Mutating a Nanobody at Its Interface with a Heavy-Metal-Associated Domain

An arginine projecting from a strand was the most distinctive residue in a serine-rich site on the target, a heavy-metal-associated domain-containing protein from an Armatimonadota bacterium. The binder was a 125-residue nanobody. All structures, and all gains, losses and neutral effects, were computed rather than measured.

Target sequence: MKELTLKSEDIHCDSCASSVSKAISQVEGVSSVRVDVPSKTVHIEYDSPADEAHIVGAMDDAGFDVAPRS

Starting nanobody sequence: QVQLQESGGGLVQAGGSLRLSCAASGHTSSLYAMGWFRQAPGKEREFVGAIDWLFDRTSYADSVKDRFTISRDNAKNTVYLEMNNLKPEDTAVYYCAASETWGRDLRRLEDADYWGQGTQVTVSS

Folding the sequences together gives this model.
């Protein structure tokens, strides 16, 4: 089980959180999604076949730009 | 934060029916799922069933499938458990749970963020 935390400045409210959760949950291999609206972060648990690129892509396709990561 | 309040428990004869309610209050717009667990004396708490409104899914434990039905009133932030054909082995304290974390497996509500205080259901033979 792998974990990922992503950030997007486009997350403003619970409705945004629901949209992000729905988009990421449809990626095969994602087992859980939690959105923290105040910090604008998304916490994902996943395993194969999902990978980071799939999850970032799903978030981007839903209209949420993923903040650069270091 | 979210508060959960169960109601509708009581004493019922075997073969009877009962309807439990769980009302959620507070920051309920952050929730994705609610469900029911039960615990009989001397046993571990077990999953009964849950409903997820992100994908409109329901799931039930095999022991209650076909006898119990979960439904939700979106306007009231309330989830119901309709229990039919009750048996003495259904006797337990029934707990409501709610989660801000979406999970593919609804049984993961055993790690839910919020829990009610429980309501007693007793089924006499």
């Amino acid at each position: 089980m792998k974990e990922l935390t992503l950030k997007s400045e486009d997350i403003h409210c619970d409705s945004c959180a629901s949209s992000v959760s729905k988009a990421i949950s449809q990626v095969e291999g994602v087992s859980s999604v939690r959105v923290d609206v105040p910090s604008k972060t998304v916490h994902i648990e996943y395993d194969s076949p999902a990978d980071e690129a799939h999850i970032v892509g799903a978030m981007d396709d839903a209209g949420f730009d993923v903040a650069p990561r270091s | 934060q979210v508060q959960l309040q169960e109601s509708g428990g009581g004493l019922v004869q075997a073969g009877g029916s009962l309807r439990l309610s769980c009302a959620a209050s507070g920051h309920t717009s952050s929730l994705y799922a609610m469900g029911w667990f039960r615990q009989a004396p001397g046993k571990e708490r077990e999953f009964v069933g849950a409903i997820d409104w992100l994908f409109d899914r329901t799931s039930y434990a095999d022991s209650v499938k076909d006898r119990f039905t979960i439904s939700r009133d979106n306007a009231k932030n309330t989830v119901y458990l309709e229990m039919n054909n009750l048996k003495p082995e259904d006797t337990a304290v029934y707990y409501c749970a709610a989660s801000e974390t979406w999970g593919r497996d609804l049984r993961r509500l055993e790690d839910a963020d919020y829990w009610g205080q429980g309501t007693q259901v007793t089924v006499s033979s």

Numbering runs sequentially along each chain, not by an antibody scheme, and residues belong to the nanobody unless marked as the target's. The binding loops CDR1 and CDR2 lay against a target helix, while CDR3 ran along the strand bearing target Arg34. Each variant was made from, and compared with, the best design so far, called the parent sequence.

The first variant, Ser30Tyr/Tyr32Phe, altered CDR1. Ser30 had grazed target Asp14, while Tyr32 lay on the helix and hydrogen-bonded to target Ser21 and the backbone of target Ala17. Modelled in complex, the variant was seemingly a weaker binder. Tyr30 gained a hydrogen bond to target Asp14, and Phe32 still packed on the helix but lacked the bonding hydroxyl. That loss may have outweighed the gain.

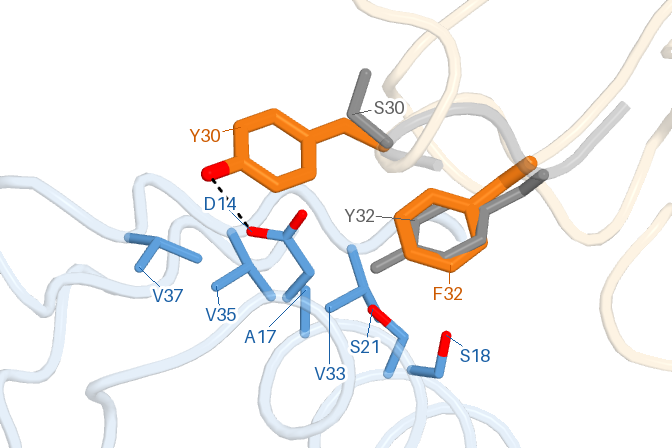
Ser30Tyr/Tyr32Phe near target Asp14, Ala17, Ser18 and Ser21, with old side chains gray, new ones orange and target residues blue. Here and below, any dashes link polar atoms that lie close in one sampled model; the text counts only contacts that most of the models share.

In Ser29Asn/Gly103Ala, the serine had hydrogen-bonded to target Asp14, and the CDR3 glycine had brushed target Ser31 and Ser32. Set against the parent sequence, the variant showed superior predicted binding, and both mutations were carried forward. Asn29 kept only packing, Ala103 added no contact, and Tyr32 gained a bond to the backbone of target Ser18. Alanine may have stiffened the loop, although neither mutation was tested alone.

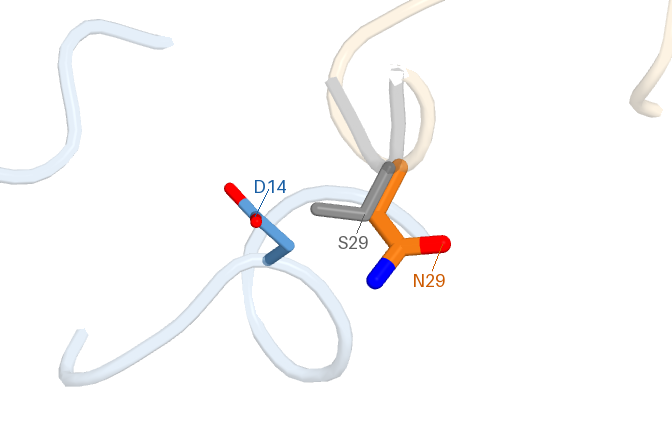
Ser29Asn beside target Asp14.

Tyr32Met/Arg104Pro replaced the helix-facing tyrosine and a CDR3 arginine. The Arg104 side chain had hydrogen-bonded to the backbone of target Ser25, Val27 and Val30, and its main chain to that of target Ser31. The prediction was that the pair greatly weakened binding. Met32 scarcely reached the helix, and Pro104 merely rested on target Ser31. Proline has neither a guanidinium group nor a backbone NH to donate hydrogen bonds, which probably contributed.

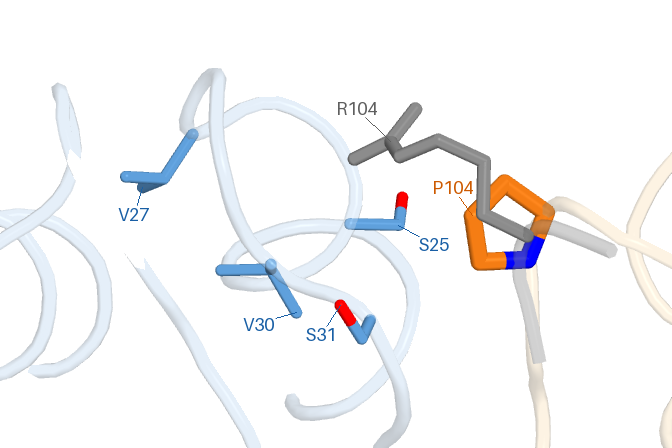
Arg104Pro with target Ser25, Val27, Val30 and Ser31.

Asn29Ser/Trp102Tyr changed the asparagine lying against target Asp14 and a CDR3 tryptophan, which packed on target Ser25, Ser32 and Val33 and paired with the backbone of the last. The model suggested that affinity was far lower than before. Ser29 recovered its hydrogen bond, and Tyr102 kept the backbone pairing but packed only on target Ser25. The smaller ring apparently could not span helix and strand.

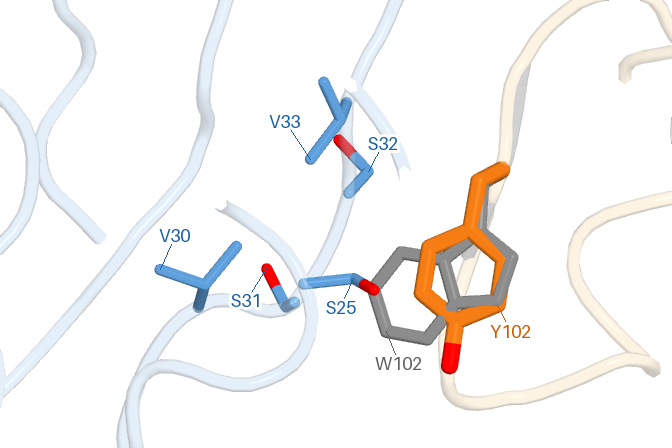
Trp102Tyr with target Ser25, Ser32 and Val33.

Ser30Ala/Arg108Asp replaced a serine marginally touching target Asp14 and a CDR3 arginine that formed a salt bridge with target Glu45. The modelled complex suggested looser binding than with the parent sequence. Ala30 remained peripheral, and Asp108 made no lasting contact. Losing the attraction to the glutamate was the likelier cause.

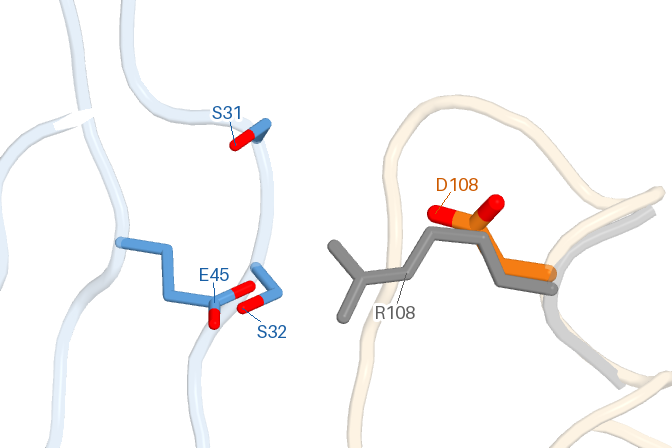
Arg108Asp with target Ser31, Ser32 and Glu45.

In Glu100Asp/Arg104Ser, the glutamate had formed a salt bridge with target Arg34, and the arginine had bonded to the target backbone where the helix ended. As modelled, the variant seemed a much weaker binder. Ser104 kept only the main-chain bond to target Ser31. Asp100 hardly reached target Arg34, which also lost its bonds to Thr101 and Asp113. Both replacements were polar, but probably too short.

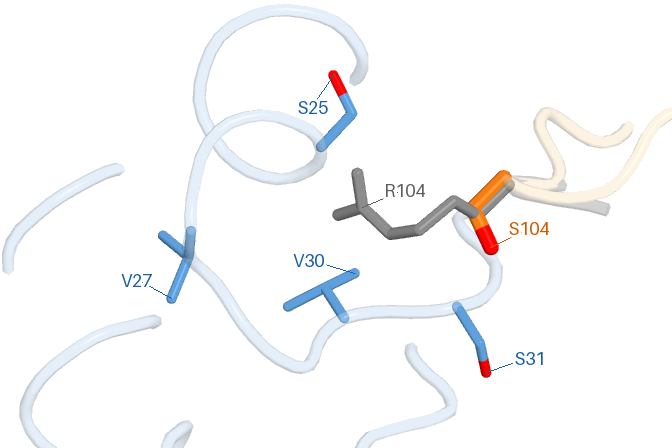
Arg104Ser with target Ser25, Val27, Val30 and Ser31.

His27Asp/Trp102Ile exchanged a CDR1 histidine hydrogen-bonded to target Asp14 and the tryptophan lying between helix and strand. Beside that of the parent sequence, its computed binding was far inferior. Asp27 lost contact, as might be expected of one acid facing another. Ile102 held target Val33 but neither serine, and Tyr32 lost its bonds to target Ala17 and Ser21. The disturbance thus seemed to spread beyond the mutated positions.

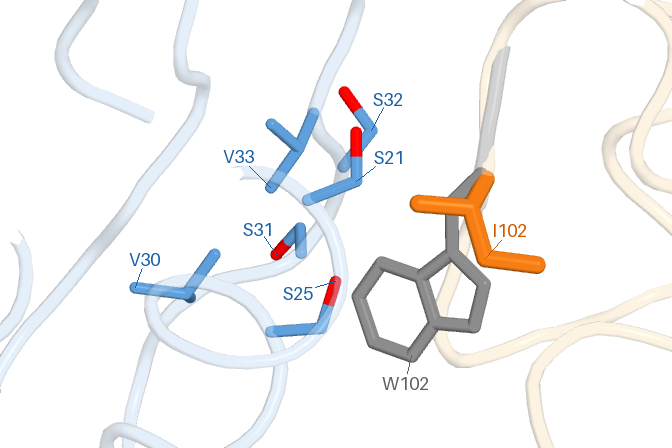
Trp102Ile with target Ser21, Ser25, Ser32 and Val33.

Glu100Tyr/Trp102Thr altered the residues paired with target Arg34 and Val33, respectively. The expectation from modelling was that binding weakened severely. The variant could not be placed reliably on the target, so its contacts were unknown. Removing a charge and a large ring together may have left CDR3 poorly anchored.

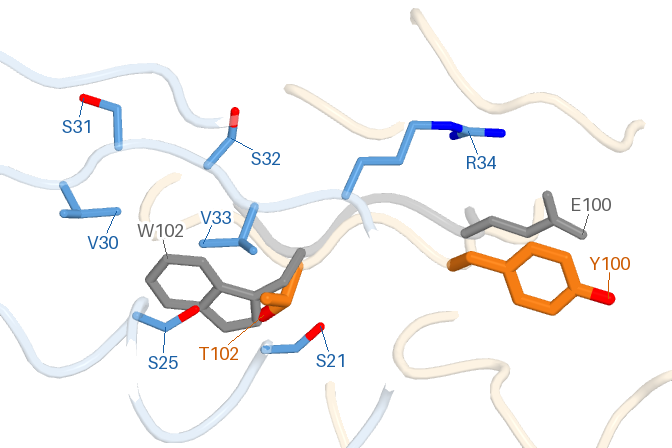
Glu100Tyr/Trp102Thr with target Ser25, Ser32, Val33 and Arg34.

In Leu54Ser/Asp113Gly, the CDR2 leucine had rested on target Ser21 and Lys22, and the CDR3 aspartate had formed a salt bridge with target Arg34. The model put affinity far below its previous level. Ser54 only grazed target Lys22, and Gly113 had no stable contact. Lost nonpolar packing and lost charge pairing could each have contributed.

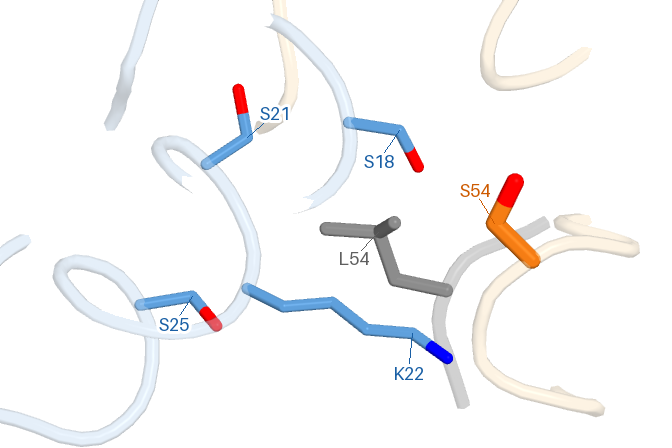
Leu54Ser with target Ser18, Ser21, Lys22 and Ser25.

Ser30Lys/Arg104Tyr changed the peripheral serine near target Asp14 and the arginine that bonded to the target backbone. The modelled complex indicated much looser binding. Lys30 formed no salt bridge, and His27 lost its bond to target Asp14. Tyr104 held target Ser31 but not target Ser25, Val27 or Val30. A phenol presumably could not replace the spread of donors that arginine offers to backbone carbonyls.

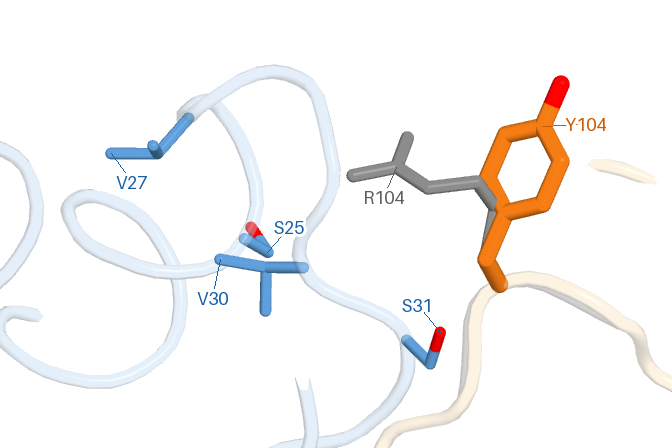
Arg104Tyr with target Ser25, Val27, Val30 and Ser31.

Phe55Tyr/Arg108Ile replaced a CDR2 ring lying across target Lys22, Ser25 and Gln26, along with the partner of target Glu45. In its predicted complex, the variant appeared to be a weaker binder. Tyr55 traded packing on target Gln26 for a hydrogen bond to target Ser25, and Ile108 was disengaged. As with Asp108, the missing salt bridge was a plausible cause.

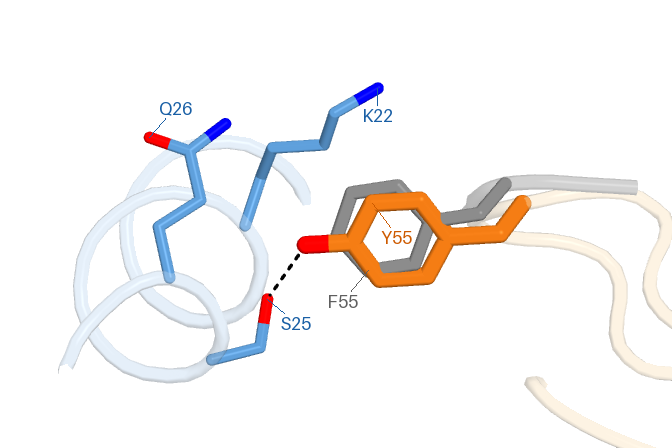
Phe55Tyr with target Lys22, Ser25 and Gln26.

Asn29Ser/Tyr32Met combined mutations previously tried with other partners. Asn29 had packed against target Asp14, and Tyr32 had hydrogen-bonded to target Ala17, Ser18 and Ser21. Compared with the parent sequence, the variant had superior predicted binding, and it became the new parent. Ser29 again bonded to target Asp14, Met32 lay on target Ser21, and Leu54 gained packing on target Ser18. These contacts may have compensated for the tyrosine's bonds. The earlier losses involving these mutations therefore probably arose from Arg104Pro and Trp102Tyr.

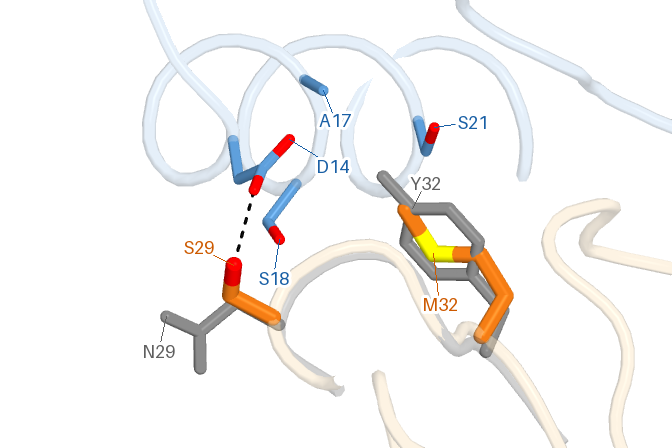
Asn29Ser/Tyr32Met with target Asp14, Ala17, Ser18 and Ser21.

Glu110Arg/Asp111Tyr replaced acidic CDR3 residues that had no persistent contact with the target. The model suggested that affinity stayed about where it was, and the parent sequence was retained. Neither new side chain engaged the target, which likely explained why so large a change in charge mattered so little.

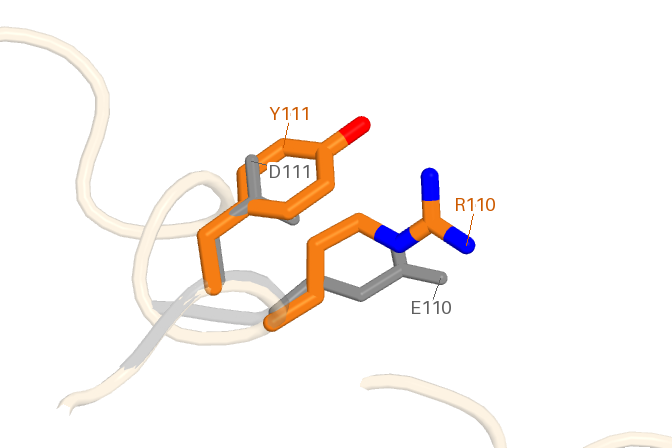
Glu110Arg/Asp111Tyr, with no target residue near enough to be drawn.

In Thr101Ser/Trp102Asp, the threonine had packed on and hydrogen-bonded to target Arg34, while the tryptophan covered target Ser25 and Ser32. Modelling suggested that the pair loosened binding drastically. No dependable arrangement of the complex emerged, so no contacts could be assigned. A small carboxylate, costly to remove from water, was probably a poor substitute for the broad indole.

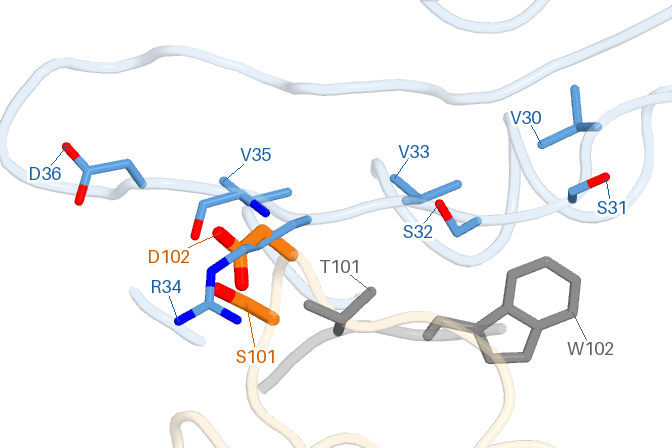
Thr101Ser/Trp102Asp laid onto the parent's pose, with target Ser32, Val33 and Arg34.

Ser29Phe/Leu54Val changed the serine bonded to target Asp14 and the leucine covering target Ser18, Ser21 and Lys22. Modelled with the target, the variant seemingly bound more weakly. Phe29 only brushed the aspartate, and Val54 reached only the lysine. The loss of a donor and the shorter reach of valine apparently outweighed some added CDR3 packing.

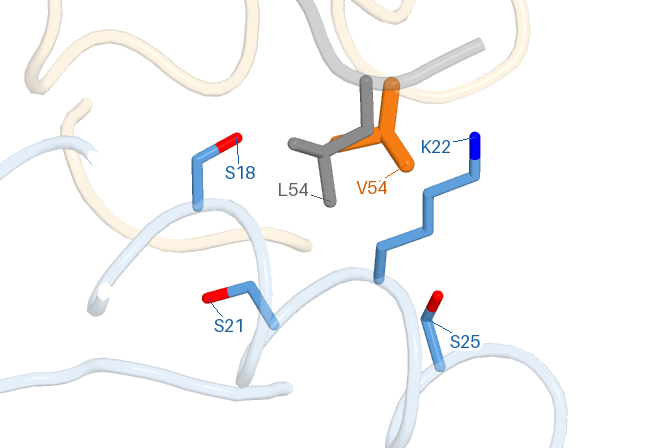
Leu54Val with target Ser18, Ser21, Lys22 and Ser25.

His27Val/Ser29Asp replaced the CDR1 residues that packed on and hydrogen-bonded to target Asp14. Against the parent sequence, its predicted binding was inferior. Val27 lost contact, and Asp29 placed its negative charge beside the target carboxylate. Lost hydrogen bonds and repulsion offered a likely explanation.

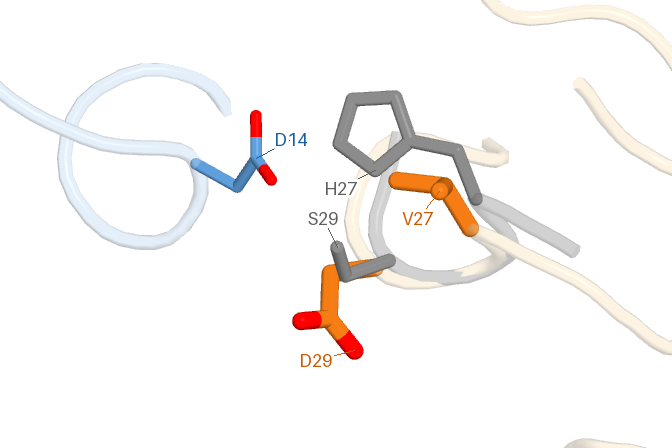
His27Val/Ser29Asp beside target Asp14.

Thr101Ser/Ala103Gly removed a methyl group from both the threonine bonded to target Arg34 and the alanine skimming target Ser31 and Ser32. The prediction was that binding weakened. Ser101 still packed on target Arg34 but bonded instead to the backbone of target Val33, while Gly103 touched as lightly as alanine had. The redirected bond or a more flexible loop could have been responsible.

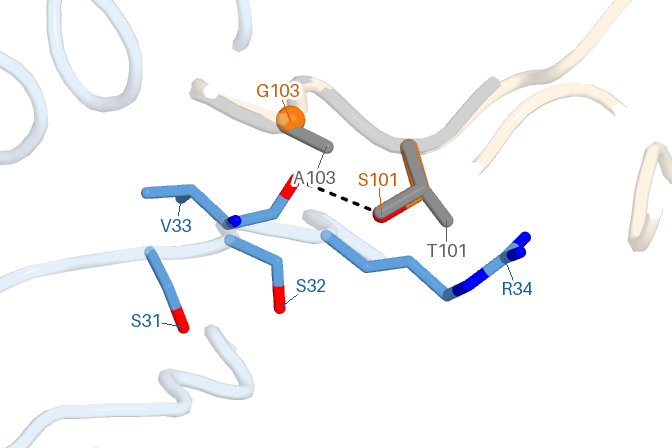
Thr101Ser/Ala103Gly with target Ser31, Ser32, Val33 and Arg34.

The best design overall was therefore the starting nanobody with Tyr32Met/Gly103Ala, position 29 having returned to serine. It was predicted to bind far better than the start, and its interface was modelled with confidence. Neither mutation was tested alone, and their sparse direct contacts did not fully explain the gain.

Final nanobody sequence: QVQLQESGGGLVQAGGSLRLSCAASGHTSSLMAMGWFRQAPGKEREFVGAIDWLFDRTSYADSVKDRFTISRDNAKNTVYLEMNNLKPEDTAVYYCAASETWARDLRRLEDADYWGQGTQVTVSS

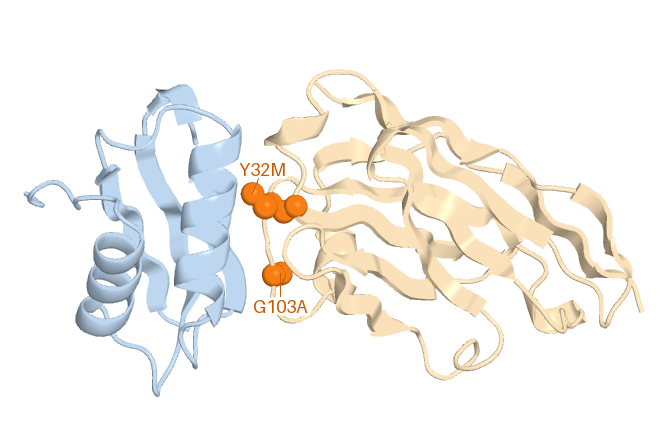
The final complex, with the target pale blue, the nanobody pale orange and side chains that differ from the start as orange spheres.

The predictions favored a binder anchored through CDR3, with a broad tryptophan at 102 spanning the target's helix and strand, and an arginine at 104 donating hydrogen bonds to the target backbone. Every variant replacing either fared far worse, although each carried another mutation. Around this core, they favored Glu100, Thr101 and Asp113 against target Arg34, Arg108 against target Glu45, and the donors His27 and Ser29 against target Asp14. Nonpolar Met32, Leu54 and Phe55 suited the helix, and alanine appeared preferable to glycine at 103, while positions 110 and 111 tolerated change. The predictions argued against shortening the contacting side chains, breaking the salt bridges, or placing an acid opposite target Asp14 or Glu45.